# A nanobody against a Ruminococcus single-stranded DNA-binding protein

## The starting interface

The starting design is a nanobody that sits across a helix and a strand of a single-stranded DNA-binding protein from Ruminococcus. All structures and changes in binding described here come from computation, not experiment.

Target sequence: MLNKFMVTGRLTADPEIQTKGESRLCKFTIACDRPKRKGEENPETDFFNCTAWNRNADMIVDWFGKGDMVTLVGAVHINRFEKDGQKRSSTEVKVEEIHFNGGKKRENTAPTDSGYDNPYAGTEDDPLF

Starting nanobody: QVQLQESGGGLVQPGGSLRLSCAASGDDILILSAGWYRQAPGHQRELVAVKKGRKDAKYTESVKGRFTISRDNARKMVYLQMNSLKPEDTAVYYCNADLALDYVISEEEYDYWGQGTQVTVSS

The two are predicted to dock like this:
Amino acid sequence: MLNKFMVTGRLTADPEIQTKGESRLCKFTIACDRPKRKGEENPETDFFNCTAWNRNADMIVDWFGKGDMVTLVGAVHINRFEKDGQKRSSTEVKVEEIHFNGGKKRENTAPTDSGYDNPYAGTEDDPLF
Amino acid sequence: QVQLQESGGGLVQPGGSLRLSCAASGDDILILSAGWYRQAPGHQRELVAVKKGRKDAKYTESVKGRFTISRDNARKMVYLQMNSLKPEDTAVYYCNADLALDYVISEEEYDYWGQGTQVTVSS
Repeated sequence: MLNKFMVTGRLTADPEIQTKGESRLCKFTIACDRPKRKGEENPETDFFNCTAWNRNADMIVDWFGKGDMVTLVGAVHINRFEKDGQKRSSTEVKVEEIHFNGGKKRENTAPTDSGYDNPYAGTEDDPLF
Repeated sequence: QVQLQESGGGLVQPGGSLRLSCAASGDDILILSAGWYRQAPGHQRELVAVKKGRKDAKYTESVKGRFTISRDNARKMVYLQMNSLKPEDTAVYYCNADLALDYVISEEEYDYWGQGTQVTVSS
């Protein structure tokens, strides 16, 4: 079945790699600004929780830091579980491809705080029903 | 078709310098990570230096402060600058790289090796 998601956004934090058995895992969040509406000072921002495995995990950690722009192709996975007797779900983007725009390395500047905190970090999605 | 080709090896006296070059052939490629390995007669191949993504390079202890790895994606080149060479540095040096083809990274991994270049340090 077709399940494809494509997004360009900026990392909200420096990514970290984890070892899970024989696999490597990187969980990270990207911020994607919506187009500004007339009169808006700041755009609305969507936050996407992403999971990369093995080579893709290595590449995220090796190439990107907080505030860096990345273009991803992946699949949306909805994980269902129970917590405190309630059925819950969480949505993640499983990274399949990482795309470079053939662009040059950005000039080295002191890392600036992107101003993006993921307001959903550490929270579970609302009950679906 | 992608190939790696080393150059710059040779004979040098102790205390001398050499710069090894590794050219990656191919269109629309990005060098994701690169490394230099060496193998002396009677020894196993050992890692000398590695550069992964935008992270700081890492070196085996015996070459720290003397060798510098660099990567130039505009020219599709990897370099190893070797200073203060010692007889113990005598070996065949191999370039190794992981490449993004068509500027895309996917789960499929391709690991490329050069044919090696001889470095000999003797008085």

Numbering is sequential along each chain rather than by an antibody scheme, and all mutations are in the binder. In CDR1, Leu30 touches target Phe100, and Leu32 rests against target Met59, Trp63 and Phe100. In CDR2, Arg54 makes a backbone hydrogen bond, and Lys55 a salt bridge, with target Asp62. CDR3 runs along the target strand, with Tyr103 and Ile105 pairing backbone to backbone with target Phe100 and Ile98. Binder Asp98 forms a salt bridge with target Arg55.

Each variant is built on, and compared with, the best design so far, called the incumbent.

## The CDR loops together

Lys52→Ile/Lys55→Leu/Leu99→Glu/Ile105→Tyr is predicted to weaken binding. The variant has no reliable pose. It removes the charge that pairs with target Asp62 and puts a large ring where Ile105 meets target Met59, Ile98 and Phe100; either could contribute.

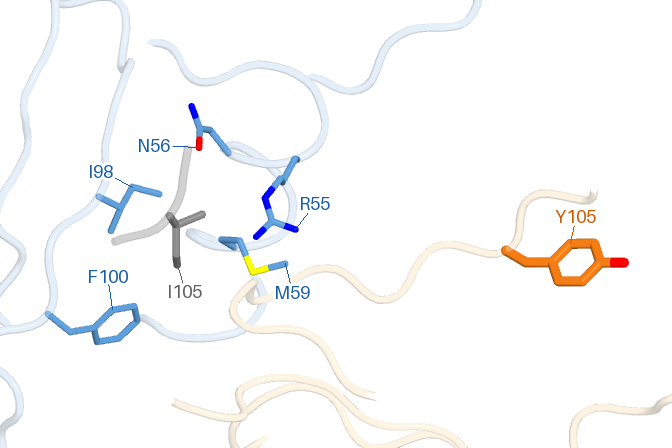
Ile105→Tyr is overlaid on the incumbent's pose near target Met59, Ile98 and Phe100, with the old side chain gray, the new one orange and target residues blue. These views use one predicted model apiece and draw its polar contacts as dashes; the text follows the consensus of the predictions, so the two can differ.

Lys55→Tyr/Asp98→Ser/Ile105→Leu/Ser106→Ala is expected to reduce affinity sharply, and no dependable complex emerges. Neither Tyr nor Ser can keep the salt bridges to target Asp62 and Arg55, although that loss cannot be separated from the other changes.

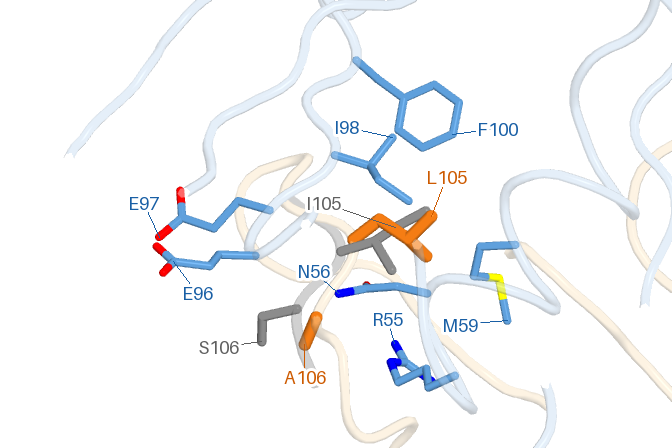
Ile105→Leu/Ser106→Ala is overlaid on the incumbent's pose near target Arg55, Met59 and Ile98.

For Leu32→Gly/Gly53→Tyr/Asp98→Glu/Tyr103→Phe, the predicted effect is strongly negative, again without a credible pose. Gly removes the side chain that meets target Met59, Trp63 and Phe100, while Tyr53 may crowd target Asp62 and Trp63.

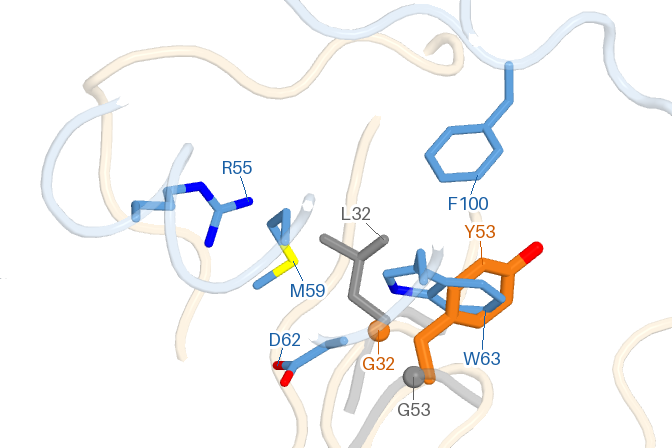
Leu32→Gly/Gly53→Tyr is overlaid on the incumbent's pose near target Met59, Asp62, Trp63 and Phe100.

## CDR1 and the hydrophobic patch

Leu32→Val is predicted to strengthen binding, and the variant becomes the incumbent. Val keeps the contacts with target Met59, Trp63 and Phe100, and binder Ile105 now also reaches target Arg55. The shorter side chain may let the neighbouring loops settle more closely.

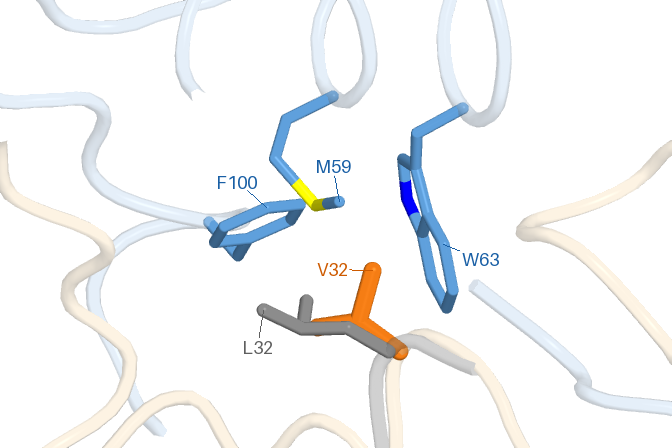
Leu32→Val is shown with target Met59, Trp63 and Phe100, the old binder overlaid on the new pose.

Leu30→Asn is predicted to be deleterious. In the incumbent, Leu30 touches target Trp63 and Phe100, whereas Asn keeps only Phe100. The pose moves: binder Tyr103 gains contact with target Phe100, but Ile105 leaves target Arg55 and Glu107 loses a salt bridge with target Lys94. A polar amide probably suits this aromatic surface less well.

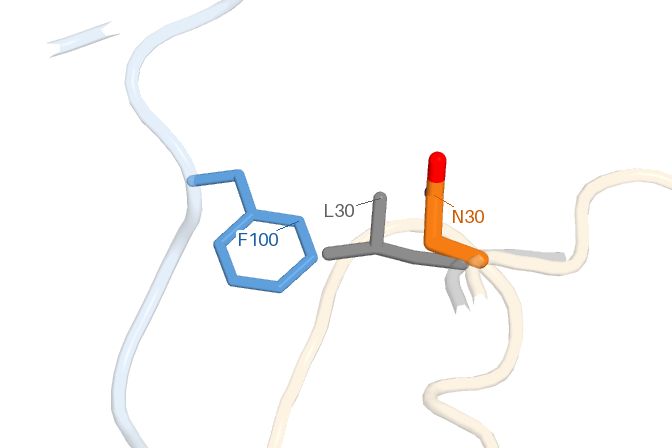
Leu30→Asn is shown with target Phe100, the old binder overlaid on the new pose.

## CDR2 and CDR3 along the helix and strand

Arg54→Met/Tyr103→Leu/Glu107→Gln/Tyr110→Gln is predicted to bind worse. Positions 54 and 103 keep their backbone hydrogen bonds, but Met54 lacks the contact Arg makes with target Phe129. Gln107 trades the salt bridge with target Lys94 for a hydrogen bond to the backbone of target Trp53. As the binder shifts, its Arg71 and Glu109 leave target Trp63 and Arg55, respectively. No single cause can be assigned.

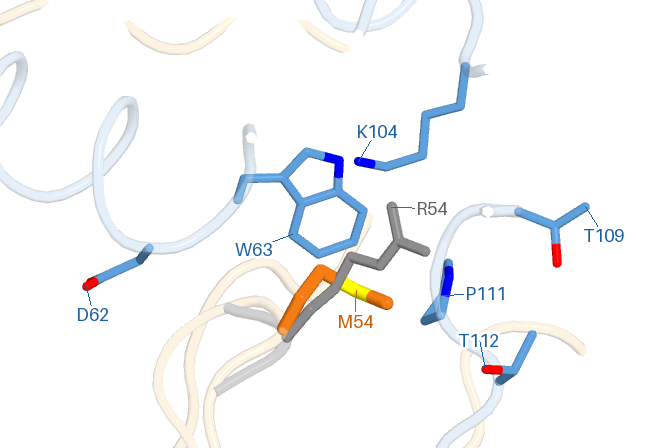
Arg54→Met is shown with target Asp62 and Trp63, the old binder overlaid on the new pose.

Val32→Met/Arg54→Val/Val104→Asp/Ile105→Tyr is predicted to weaken binding greatly and cannot be placed with confidence. Asp104 would put a negative charge beside target Glu97, and Met32 and Tyr105 both add bulk over target Met59 and Phe100.

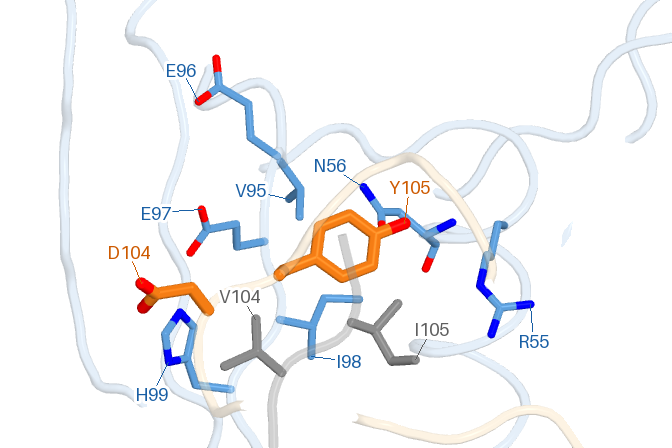
Val104→Asp/Ile105→Tyr is overlaid on the incumbent's pose near target Glu97, Ile98 and His99.

Lys52→Asn/Arg54→Leu/Leu99→Phe/Val104→Ile is expected to enhance affinity, and all four mutations are carried forward. Position 52 still only grazes target Asp62. Leu54 keeps the backbone bond to target Asp62 and the contact with Trp63, though not Phe129, and Ile104 lies against target Glu97 and His99 as Val did. In the adjusted pose, the backbones of binder Phe99 and Val32 gain hydrogen bonds to target Arg55 and Trp63, respectively. This variant alone cannot show which mutation matters.

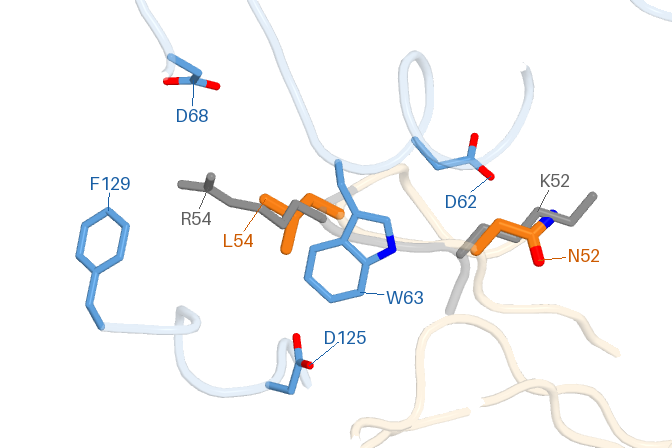
Lys52→Asn/Arg54→Leu is shown with target Asp62, Trp63 and Phe129.

Ile105→Asp is predicted to be highly deleterious, leaving no reliable pose. Ile lies against target Arg55, Met59, Ile98 and Phe100. Burying a carboxylate in this largely nonpolar site is probably too costly, even with an arginine nearby.

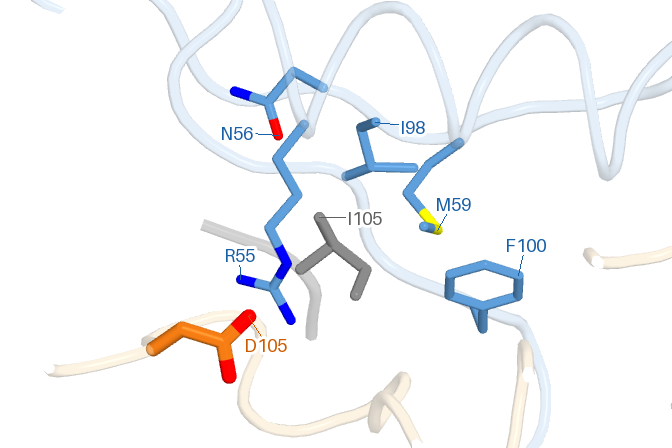
Ile105→Asp is overlaid on the incumbent's pose near target Arg55, Met59, Ile98 and Phe100.

The reversion Leu54→Arg is predicted to be neutral, so Leu stays. Despite a shift in pose, both residues bond to the backbone of target Asp62 and touch Trp63. Leu54 is therefore unlikely to explain the earlier predicted gain.

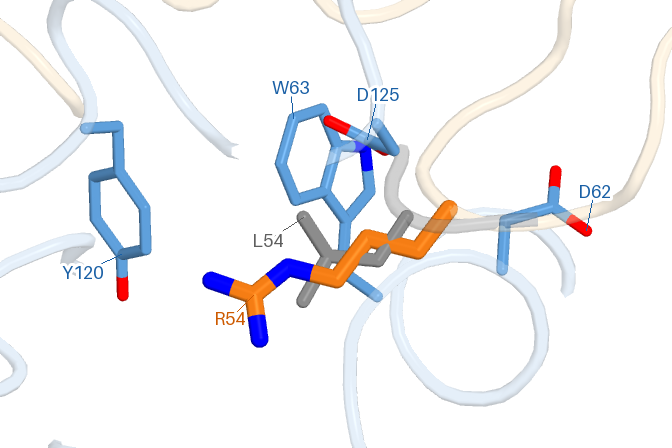
Leu54→Arg is shown with target Asp62, Trp63 and Asp125.

Phe99→Leu, another reversion, is expected to reduce affinity. This suggests that Phe contributes to the four-mutation gain. The pose moves, but the backbone hydrogen bond to target Arg55 survives, so the contacts do not explain the preference.

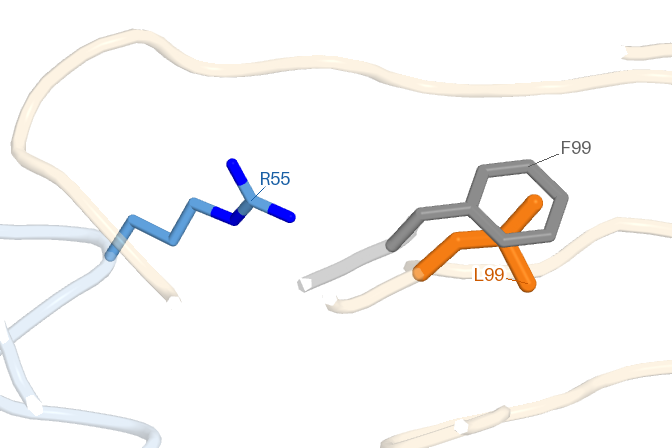
Phe99→Leu is shown with target Arg55.

With Leu54→Phe, the predicted effect is strongly negative, and no trustworthy pose is found. A rigid ring may not fit against target Trp63 while the binder backbone stays paired with target Asp62, as it does with Leu or Arg.

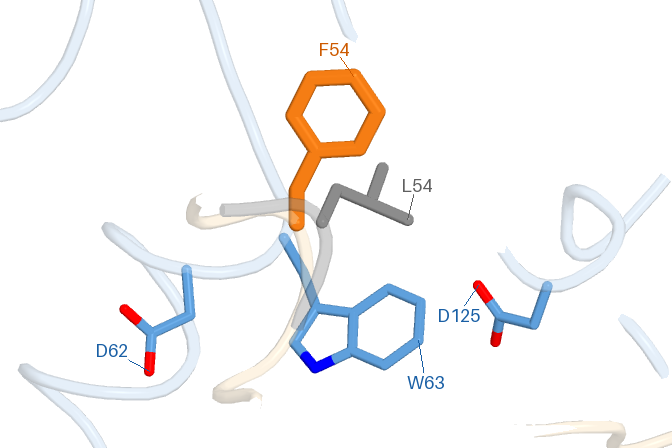
Leu54→Phe is overlaid on the incumbent's pose near target Asp62, Trp63 and Asp125.

## Side chains around target Met59 and Trp63

Val32→Leu is predicted to bind much worse. Leu still touches target Met59, Trp63 and Phe100, but the backbone hydrogen bond to Trp63 disappears. Binder Ala100 also loses target Phe100, and Ile105 loses target Arg55. The longer side chain seems to displace the binder, consistent with the earlier preference for Val.

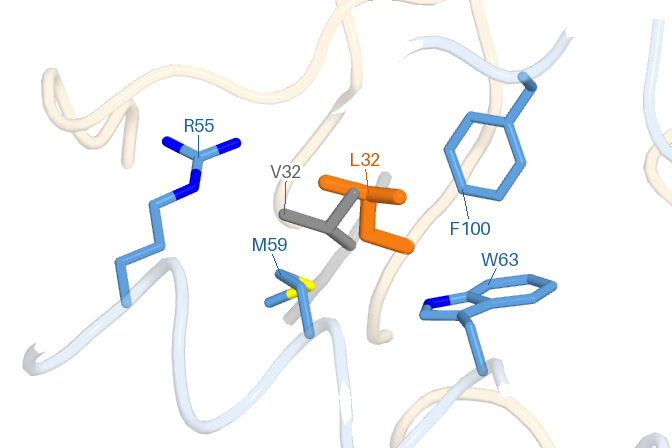
Val32→Leu is shown with target Arg55, Met59, Trp63 and Phe100.

Ile105→Val is predicted to be beneficial and gives a new incumbent. Val no longer packs against target Ile98 but keeps the backbone bond to it, along with the contacts to target Arg55, Met59 and Phe100. No new contact accounts for the gain; the smaller side chain may simply fit the shifted pose better.

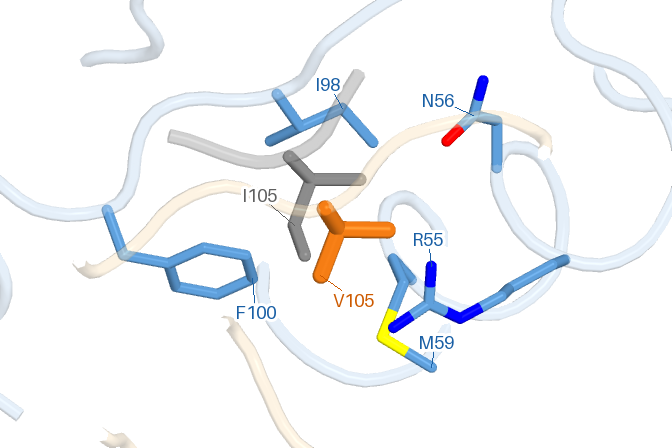
Ile105→Val is shown with target Arg55, Met59, Ile98 and Phe100.

Leu54→Tyr is expected to reduce affinity substantially. The backbone bond to target Asp62 and the packing against Trp63 are both lost, and Tyr only brushes target Asp62, Thr112 and Asp126. Binder Glu107 also moves off target Glu96. Together with the Phe variant, this suggests that aromatic rings fit poorly at position 54.

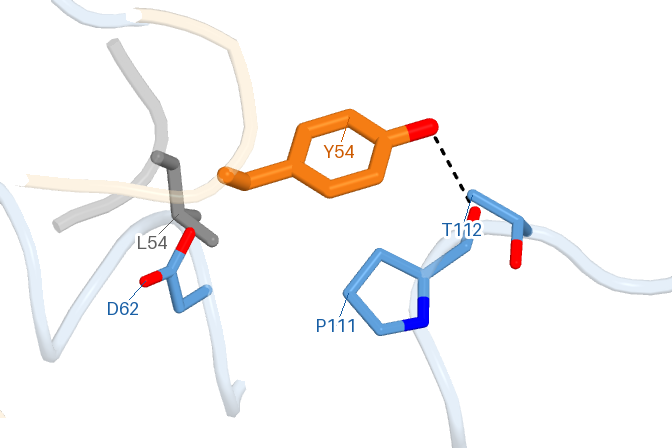
Leu54→Tyr is shown with target Asp62, Pro111 and Thr112, the old binder overlaid on the new pose.

Val105→Phe is predicted to weaken binding. The backbone bond to target Ile98 holds, but the ring contacts target Asn56 in place of Phe100. Binder Phe99 and Ser106 lose their backbone bonds to target Arg55, and Glu107 its salt bridge with target Lys94. The added bulk probably pushes CDR3 out of position.

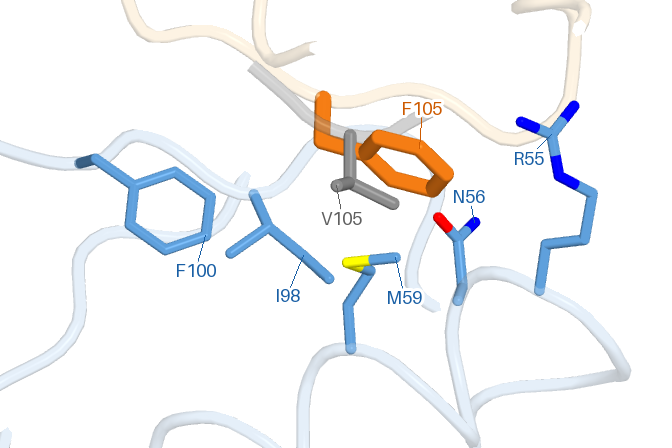
Val105→Phe is shown with target Arg55, Asn56, Met59 and Phe100.

The predicted effect of Val105→Thr is large and negative, with no convincing pose. Thr has nearly the shape of Val but replaces a methyl group with a hydroxyl, so the site by target Met59 and Phe100 appears to need nonpolar character as well as fit.

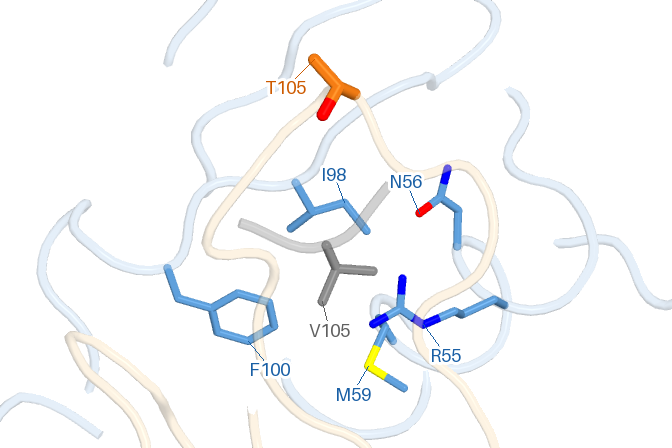
Val105→Thr is overlaid on the incumbent's pose near target Met59, Ile98 and Phe100.

Val105→Leu is predicted to bind far worse. Leu keeps the backbone bond and gains contacts with target Asn56 and Ile98, but leaves target Phe100. Binder Val32 loses its hydrogen bond to target Trp63, and Arg71 its packing there. Because Leu fares worse than the larger Phe, size alone is not the explanation. Branching at the β-carbon, shared by Val and Ile, may suit this strand-like segment.

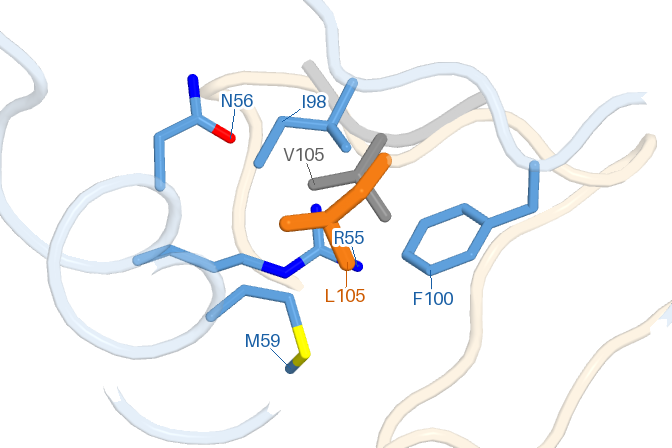
Val105→Leu is shown with target Asn56, Met59, Ile98 and Phe100.

## What the target favors

The best design carries Leu32→Val/Lys52→Asn/Arg54→Leu/Leu99→Phe/Val104→Ile/Ile105→Val. It is predicted to bind far better than the starting nanobody, although its modelled interface is only moderately confident.

Final nanobody: QVQLQESGGGLVQPGGSLRLSCAASGDDILIVSAGWYRQAPGHQRELVAVKNGLKDAKYTESVKGRFTISRDNARKMVYLQMNSLKPEDTAVYYCNADFALDYIVSEEEYDYWGQGTQVTVSS

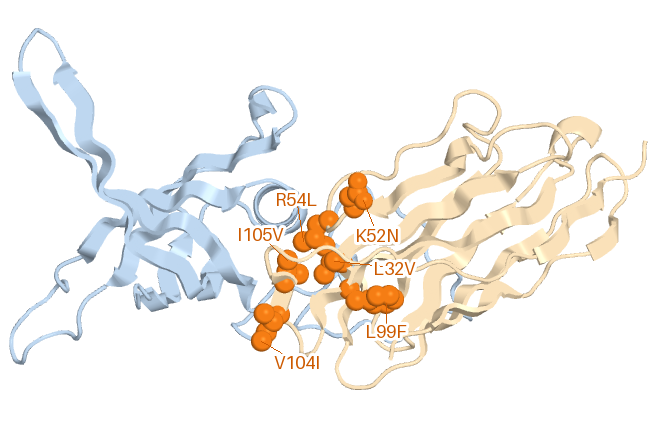
The final complex is shown with the target pale blue, the binder pale orange and the side chains that differ from the start as orange spheres.

The predictions favor compact, nonpolar side chains against the patch formed by target Met59, Trp63 and Phe100. Val is the preferred residue tested at binder positions 32 and 105, and Leu is favored over Asn at 30. Position 54 accepts Leu or Arg, both of which preserve the backbone bond to target Asp62. Phe is preferred to Leu at 99, for reasons the contacts leave open.

Around this core, the best model pairs the backbones of binder Tyr103 and Val105 with target Phe100 and Ile98. It also keeps salt bridges from binder Lys55 to target Asp62, binder Asp98 to target Arg55, and binder Glu107 to target Lys94. These charges are removed only in combination with other mutations, so their individual value is uncertain.

The predictions argue against Leu at 32, aromatic rings at 54, and polar or charged residues, Leu or Phe at 105. A larger hydrophobic side chain can keep most of its own contacts here and still cost interactions elsewhere in the interface.